# Interface variants of a minibinder against a PepSY domain-containing protein

The target is a PepSY domain-containing protein from Hyphomicrobiales.

Target sequence: MEGTMRIFRLAVLLPLAPVFVSPASAQATAADIVAAHIRSQGYPCDAPQAAKRDSRASRPDEQVWVLTCANARYRVRLVPDMAAAVEQIH

Starting binder: MSREEIIEKLTEVLELLERLMKASGNMSEKQYHRLFIASAKAVRKILPGSEETERVVEELAKSGLSAKEKHMALKKYSKEVRERLKRQ

Modelled complex:
Amino acid sequence: MEGTMRIFRLAVLLPLAPVFVSPASAQATAADIVAAHIRSQGYPCDAPQAAKRDSRASRPDEQVWVLTCANARYRVRLVPDMAAAVEQIH
Amino acid sequence: MSREEIIEKLTEVLELLERLMKASGNMSEKQYHRLFIASAKAVRKILPGSEETERVVEELAKSGLSAKEKHMALKKYSKEVRERLKRQ
């Protein structure tokens, strides 16, 4: 009469992720700065994770950065005396 | 993080800050404040456990300096640390 309802007992073996090593992505260190800059131009960036200079796309007077946020990824070109040129690429 | 990596990261931050200052010639006090907060966070991550860095950031945050002046002072400190590390 009573159906056999099996409750899966989650053996919660949470592997302790090395969360304490997260500083590597946040210690991409320029991410906070680039994010603050594009936020001031109205681009949302949640939880900046990494910013890497794209040296191949950069010029001596125009650095290009790829900024990874939780919500989006941006290519940010810093042009002298102008607002940054921001392109969302994800 | 090795000494060479710290020097490299400080150099990247300093170059980025100079580019932003050139690109953002008319930043407001609020925009400079945000930049100071972000820069301080970055430098603290590059120099984790540095009591000197924590003290400098706190003293600047409490100071009566404008946000632009706070930012410039933090940049100067970061340059000094980088030069100090290069001499070792």

All structures here are computed, and each binding outcome is a prediction drawn from a modeled interface, not a measurement.

## Helix 1 and helix 2 contacts

Binding with E12R/A42K is predicted to worsen relative to the starting design, which is the initial reference. In that design, binder Glu12 on helix 1 grazes target Trp65, and Ala42 on helix 2 rests against target Thr29 and Ile33. The mutant cannot be placed reliably on the target. A long, charged lysine may fit poorly where alanine sat, but the effects of the two edits cannot be separated.

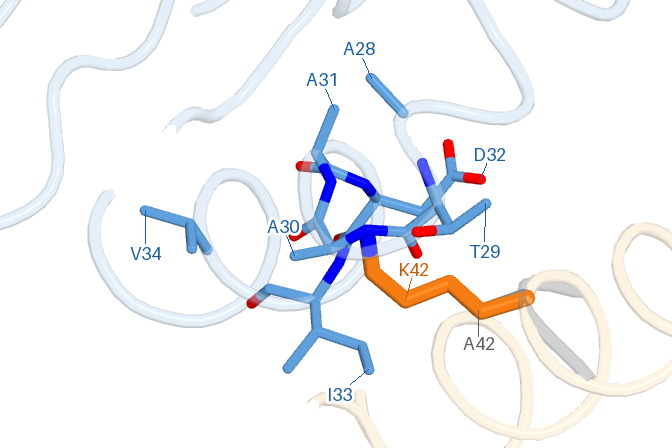
A42K, overlaid on the reference pose near target Thr29, Asp32 and Ile33, with the old side chain gray, the new one orange and target residues blue. Only one of the repeated predictions is pictured each time, with dashes for its possible hydrogen bonds; the text counts only contacts that most of the models share.

Carrying L20F, the binder is expected to attach less firmly. Its Leu20, on helix 1, lies against target His37 and Leu78, whereas the phenylalanine mutant has no dependable pose. The rigid ring is plausibly the wrong shape for this space.

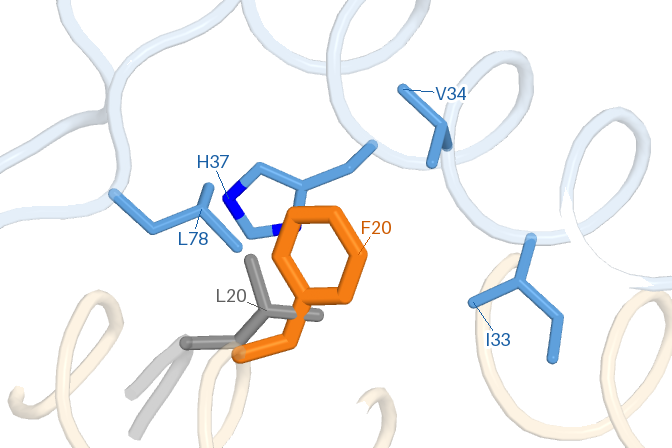
L20F beside target Ile33, Val34, His37 and Leu78.

E15V/A23L may render the binder less potent than the reference in predicted binding. On helix 1, binder Glu15 forms a salt bridge with target Arg53, and Ala23 shares a backbone hydrogen bond with target Met82. Valine cannot keep the salt bridge, and leucine might crowd the backbone contact. The mutant's placement is uncertain, and neither edit can be blamed alone.

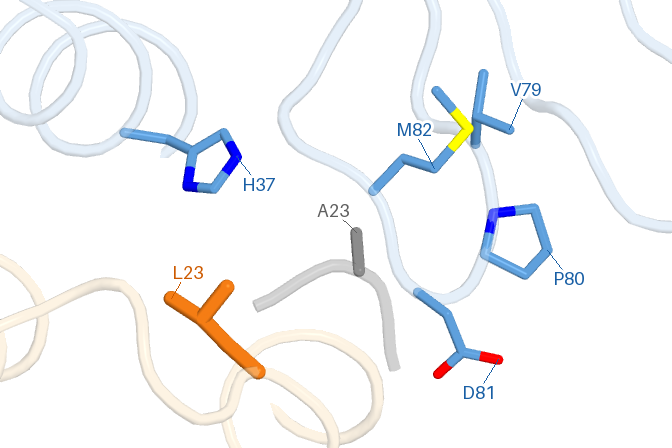
A23L, overlaid on the reference pose near target His37, Asp81 and Met82.

An edit is made to helix 2: K45L. The predicted outcome for binding is a decline. Binder Lys45 forms a salt bridge with target Asp32, and with leucine no convincing complex emerges. Removing a positive partner for that carboxylate is the likely cost.

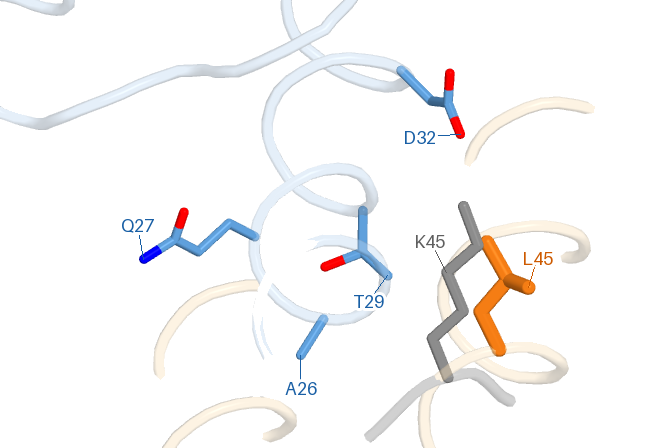
K45L beside target Thr29 and Asp32.

Modeled binding worsens with A23F. The backbone bond from binder Ala23 to target Met82 needs no particular side chain, but it does need a close approach, which a phenyl ring could obstruct. The mutant gives no trustworthy pose against which to check this.

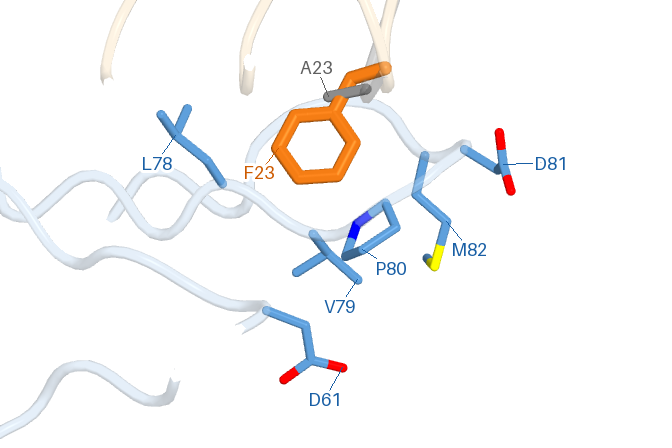
A23F, overlaid on the reference pose near target Leu78, Asp81 and Met82.

Carrying V13I, the binder is predicted to attach more firmly. Both valine and isoleucine at this helix 1 position press against target Ile33. Isoleucine keeps the branched shape and adds one carbon, which probably fills out the same hydrophobic contact. This mutant becomes the reference.

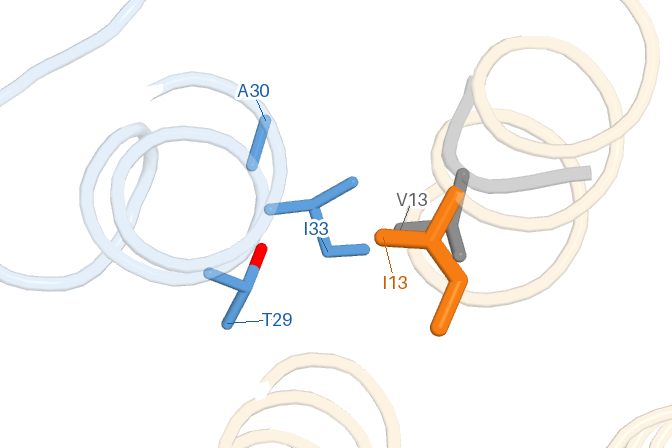
V13I beside target Thr29, Ala30 and Ile33.

## Helix 2 along target Asp32 to Ser40

K41E may make the binder less potent than the reference in computed binding. Binder Lys41 lies against target Asp32 and forms a salt bridge with it. Glutamate would put like charges side by side, which may be why the mutant lacks a reliable pose.

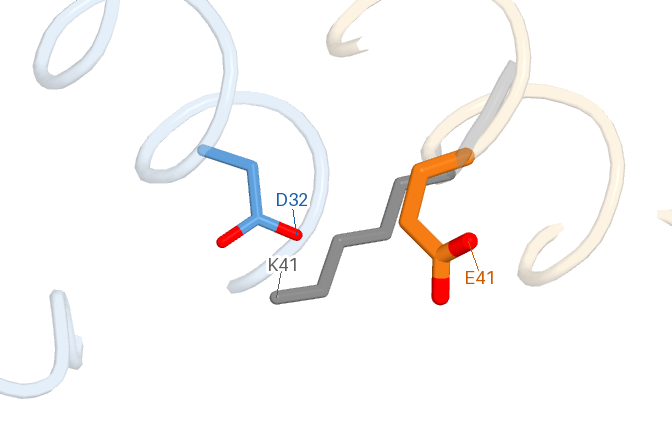
K41E beside target Asp32.

The same position takes another edit, K41D, and the predicted result is a decline in binding. Again the lysine's pairing with target Asp32 gives way to an uncertain placement. That acids of both lengths fare worse points to charge more than reach.

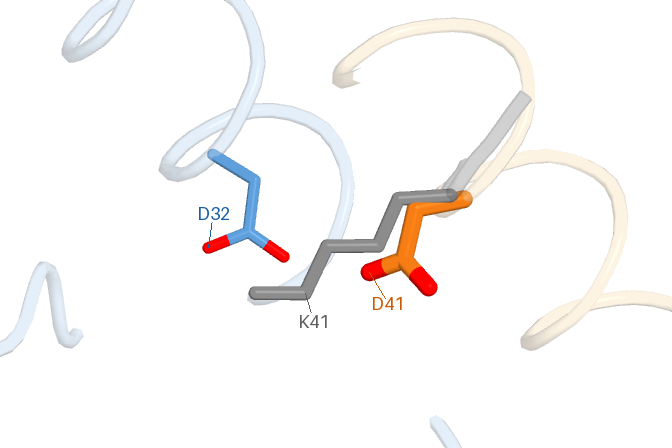
K41D beside target Asp32.

Binding with K41R is predicted to hold. Arginine preserves both the packing and the salt bridge with target Asp32, so either basic side chain appears to serve. The reference keeps Lys41.

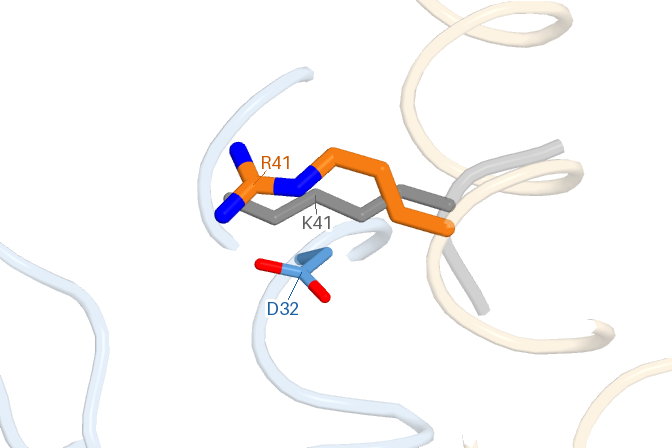
K41R beside target Asp32.

Carrying L35F, the binder is expected to attach about as firmly as the reference. Binder Leu35 only brushes target Ile33, while phenylalanine settles against target His37 and the pose shifts. Binder Leu20 now reaches target Ile33, and the backbones of binder Leu20 and Ala23 hydrogen-bond to target His37. In exchange, binder Glu12 and Ala38 lose their packing against target Trp65 and Ile33, respectively, and Ala23 loses its backbone bond to target Met82. Gains and losses seem to cancel, and the edit is not kept.

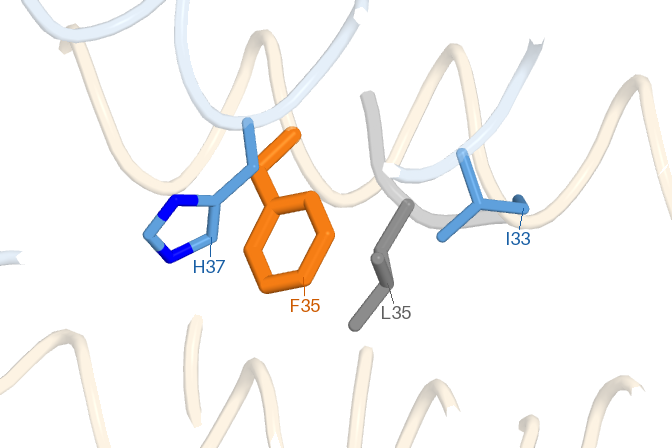
L35F beside target Ile33 and His37.

R34D may render the binder far more potent than the reference in predicted binding. Binder Arg34 skims target Ala36 and Ser40, and aspartate skims only Ala36. Elsewhere, binder Leu16 loses its packing against target Ala30, and Lys41 loses its salt bridge to target Asp32. These contacts do not explain the large gain. The mutant, carrying V13I/R34D, becomes the reference.

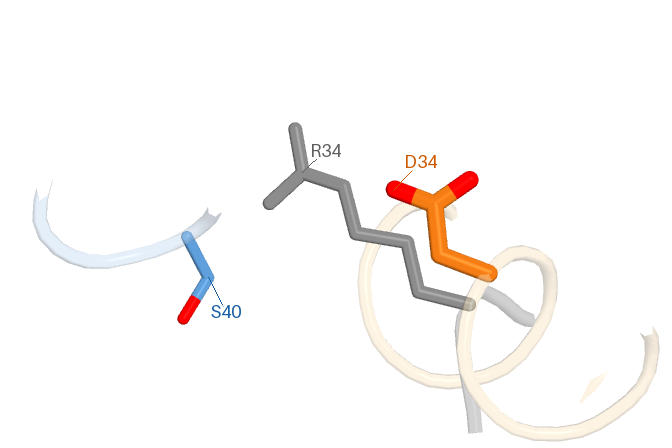
R34D beside target Ser40.

## The surface around target His37 and Leu78

Helix 1 receives the edit L20M, and the computed outcome is weaker binding. Binder Leu20 touches target His37 and Leu78; methionine keeps His37 but trades Leu78 for Ile33. A flexible, unbranched chain may fit this spot less snugly than a branched one.

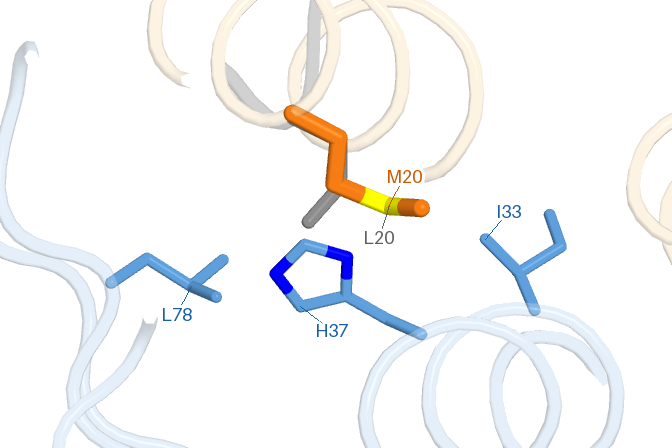
L20M beside target Ile33, His37 and Leu78.

Predicted binding worsens sharply with L20K/A42Y. In the reference, binder Leu20 sits against target His37 and Leu78, and Ala42 against target Ile33. The mutant has no credible bound arrangement. Lysine would bring charge into a largely nonpolar contact and tyrosine would add bulk at a close one, so either or both could be responsible.

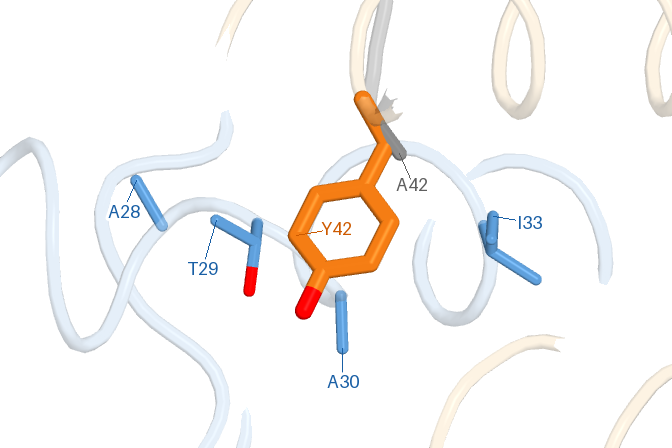
A42Y, overlaid on the reference pose near target Thr29 and Ile33.

Carrying R19G, the binder is expected to attach with about equal firmness. Its Arg19, on helix 1, hydrogen-bonds to the backbone of target Pro60 and leans on target Gln63, whereas glycine makes only faint contact with target Gln63 and Leu78. Binder Glu15 gains a backbone hydrogen bond to target Gln63, and binder Leu16 and Ala23 gain packing against target Ala30 and Leu78, respectively. These additions may offset the missing arginine. The reference is unchanged.

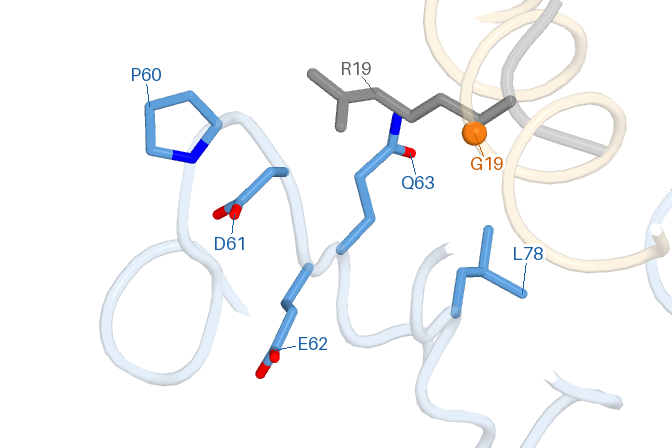
R19G beside target Pro60, Gln63 and Leu78.

R19A/A23E may make the binder more potent than the reference in modeled binding. Binder Ala19 gives up the bond to target Pro60 but nestles against target Gln63 and Leu78, and binder Glu15 again gains its backbone bond to target Gln63. In the reference, binder Ala23 lightly touches target Val79, Asp81 and Met82. Glu23 instead packs against target His37, Leu78 and Ala84, and hydrogen-bonds to His37 and the Ala84 backbone.

Unlike leucine or phenylalanine, glutamate offers hydrogen-bond acceptors at its tip, which may be why this larger side chain is accommodated. Neither edit is tested alone, so the credit belongs to the pair, and both enter the reference.

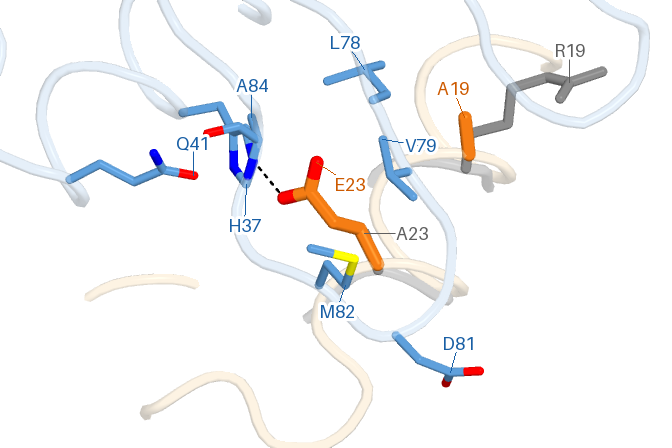
R19A/A23E beside target His37, Leu78, Met82 and Ala84.

The edit L20I is made to the binder, and the predicted outcome for binding is an improvement. Leucine contacts target His37 and Leu78, while isoleucine retains only His37, so the contacts alone do not account for the gain. With binder Ala19 and Glu23 now covering target Leu78, branching closer to the backbone may suit the remaining space. The edit is kept.

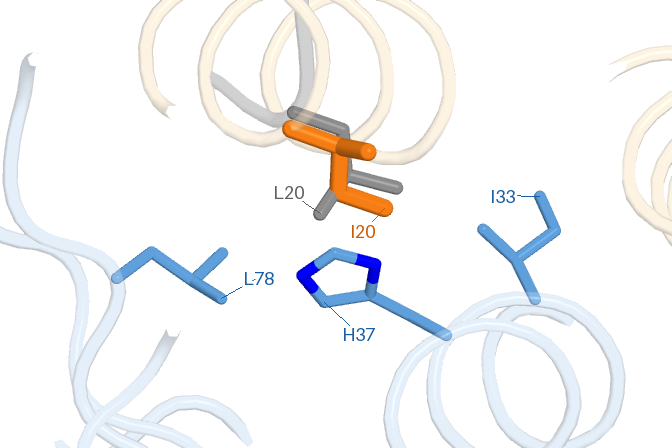
L20I beside target Ile33, His37 and Leu78.

## The whole interface

The best design of the series carries V13I/R19A/L20I/A23E/R34D. It is predicted to bind far better than the starting design, and its interface is modeled with confidence.

Final binder: MSREEIIEKLTEILELLEAIMKESGNMSEKQYHDLFIASAKAVRKILPGSEETERVVEELAKSGLSAKEKHMALKKYSKEVRERLKRQ

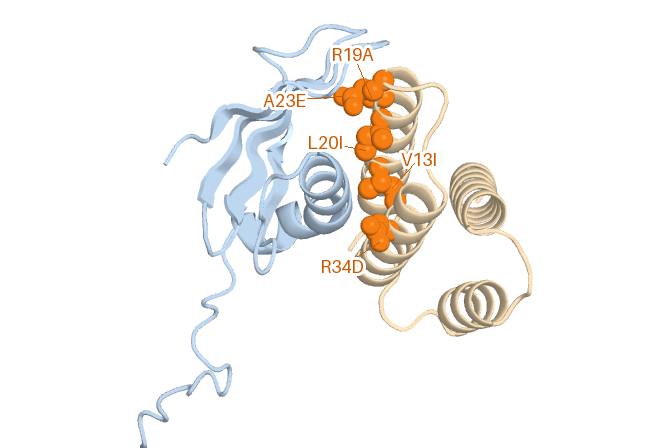
The final complex, with the target pale blue, the binder pale orange and side chains that differ from the start as orange spheres.

The predictions favor an aliphatic face on helix 1, where binder Ile13, Leu16 and Leu17 gather around target Ile33 and Leu16 also reaches target Val34 and Trp65. Binder position 20 does best with a branched hydrophobic residue against target His37: isoleucine ranks above leucine in the final setting, while phenylalanine and methionine rank below it in earlier ones. Nearby, a small Ala19 is favored together with Glu23, which hydrogen-bonds to target His37 and Ala84. A salt bridge from binder Glu15 to target Arg53, and backbone bonds from binder Lys22 and Glu23 to target Asp81 and Met82, complete this side.

On helix 2, the predictions favor basic residues near target Asp32, with lysine or arginine at binder position 41 and lysine at 45, although only Lys45 keeps its salt bridge in the final model. Small alanines at 38 and 42 lie against target Ile33, and aspartate is strongly preferred to arginine at 34, for reasons the contacts leave open. The predictions disfavor acids at binder position 41, leucine at 45 and phenylalanine at 23. Bulky residues at 42, lysine at 20 and removal of Glu15 also look risky, though that evidence comes only from paired edits.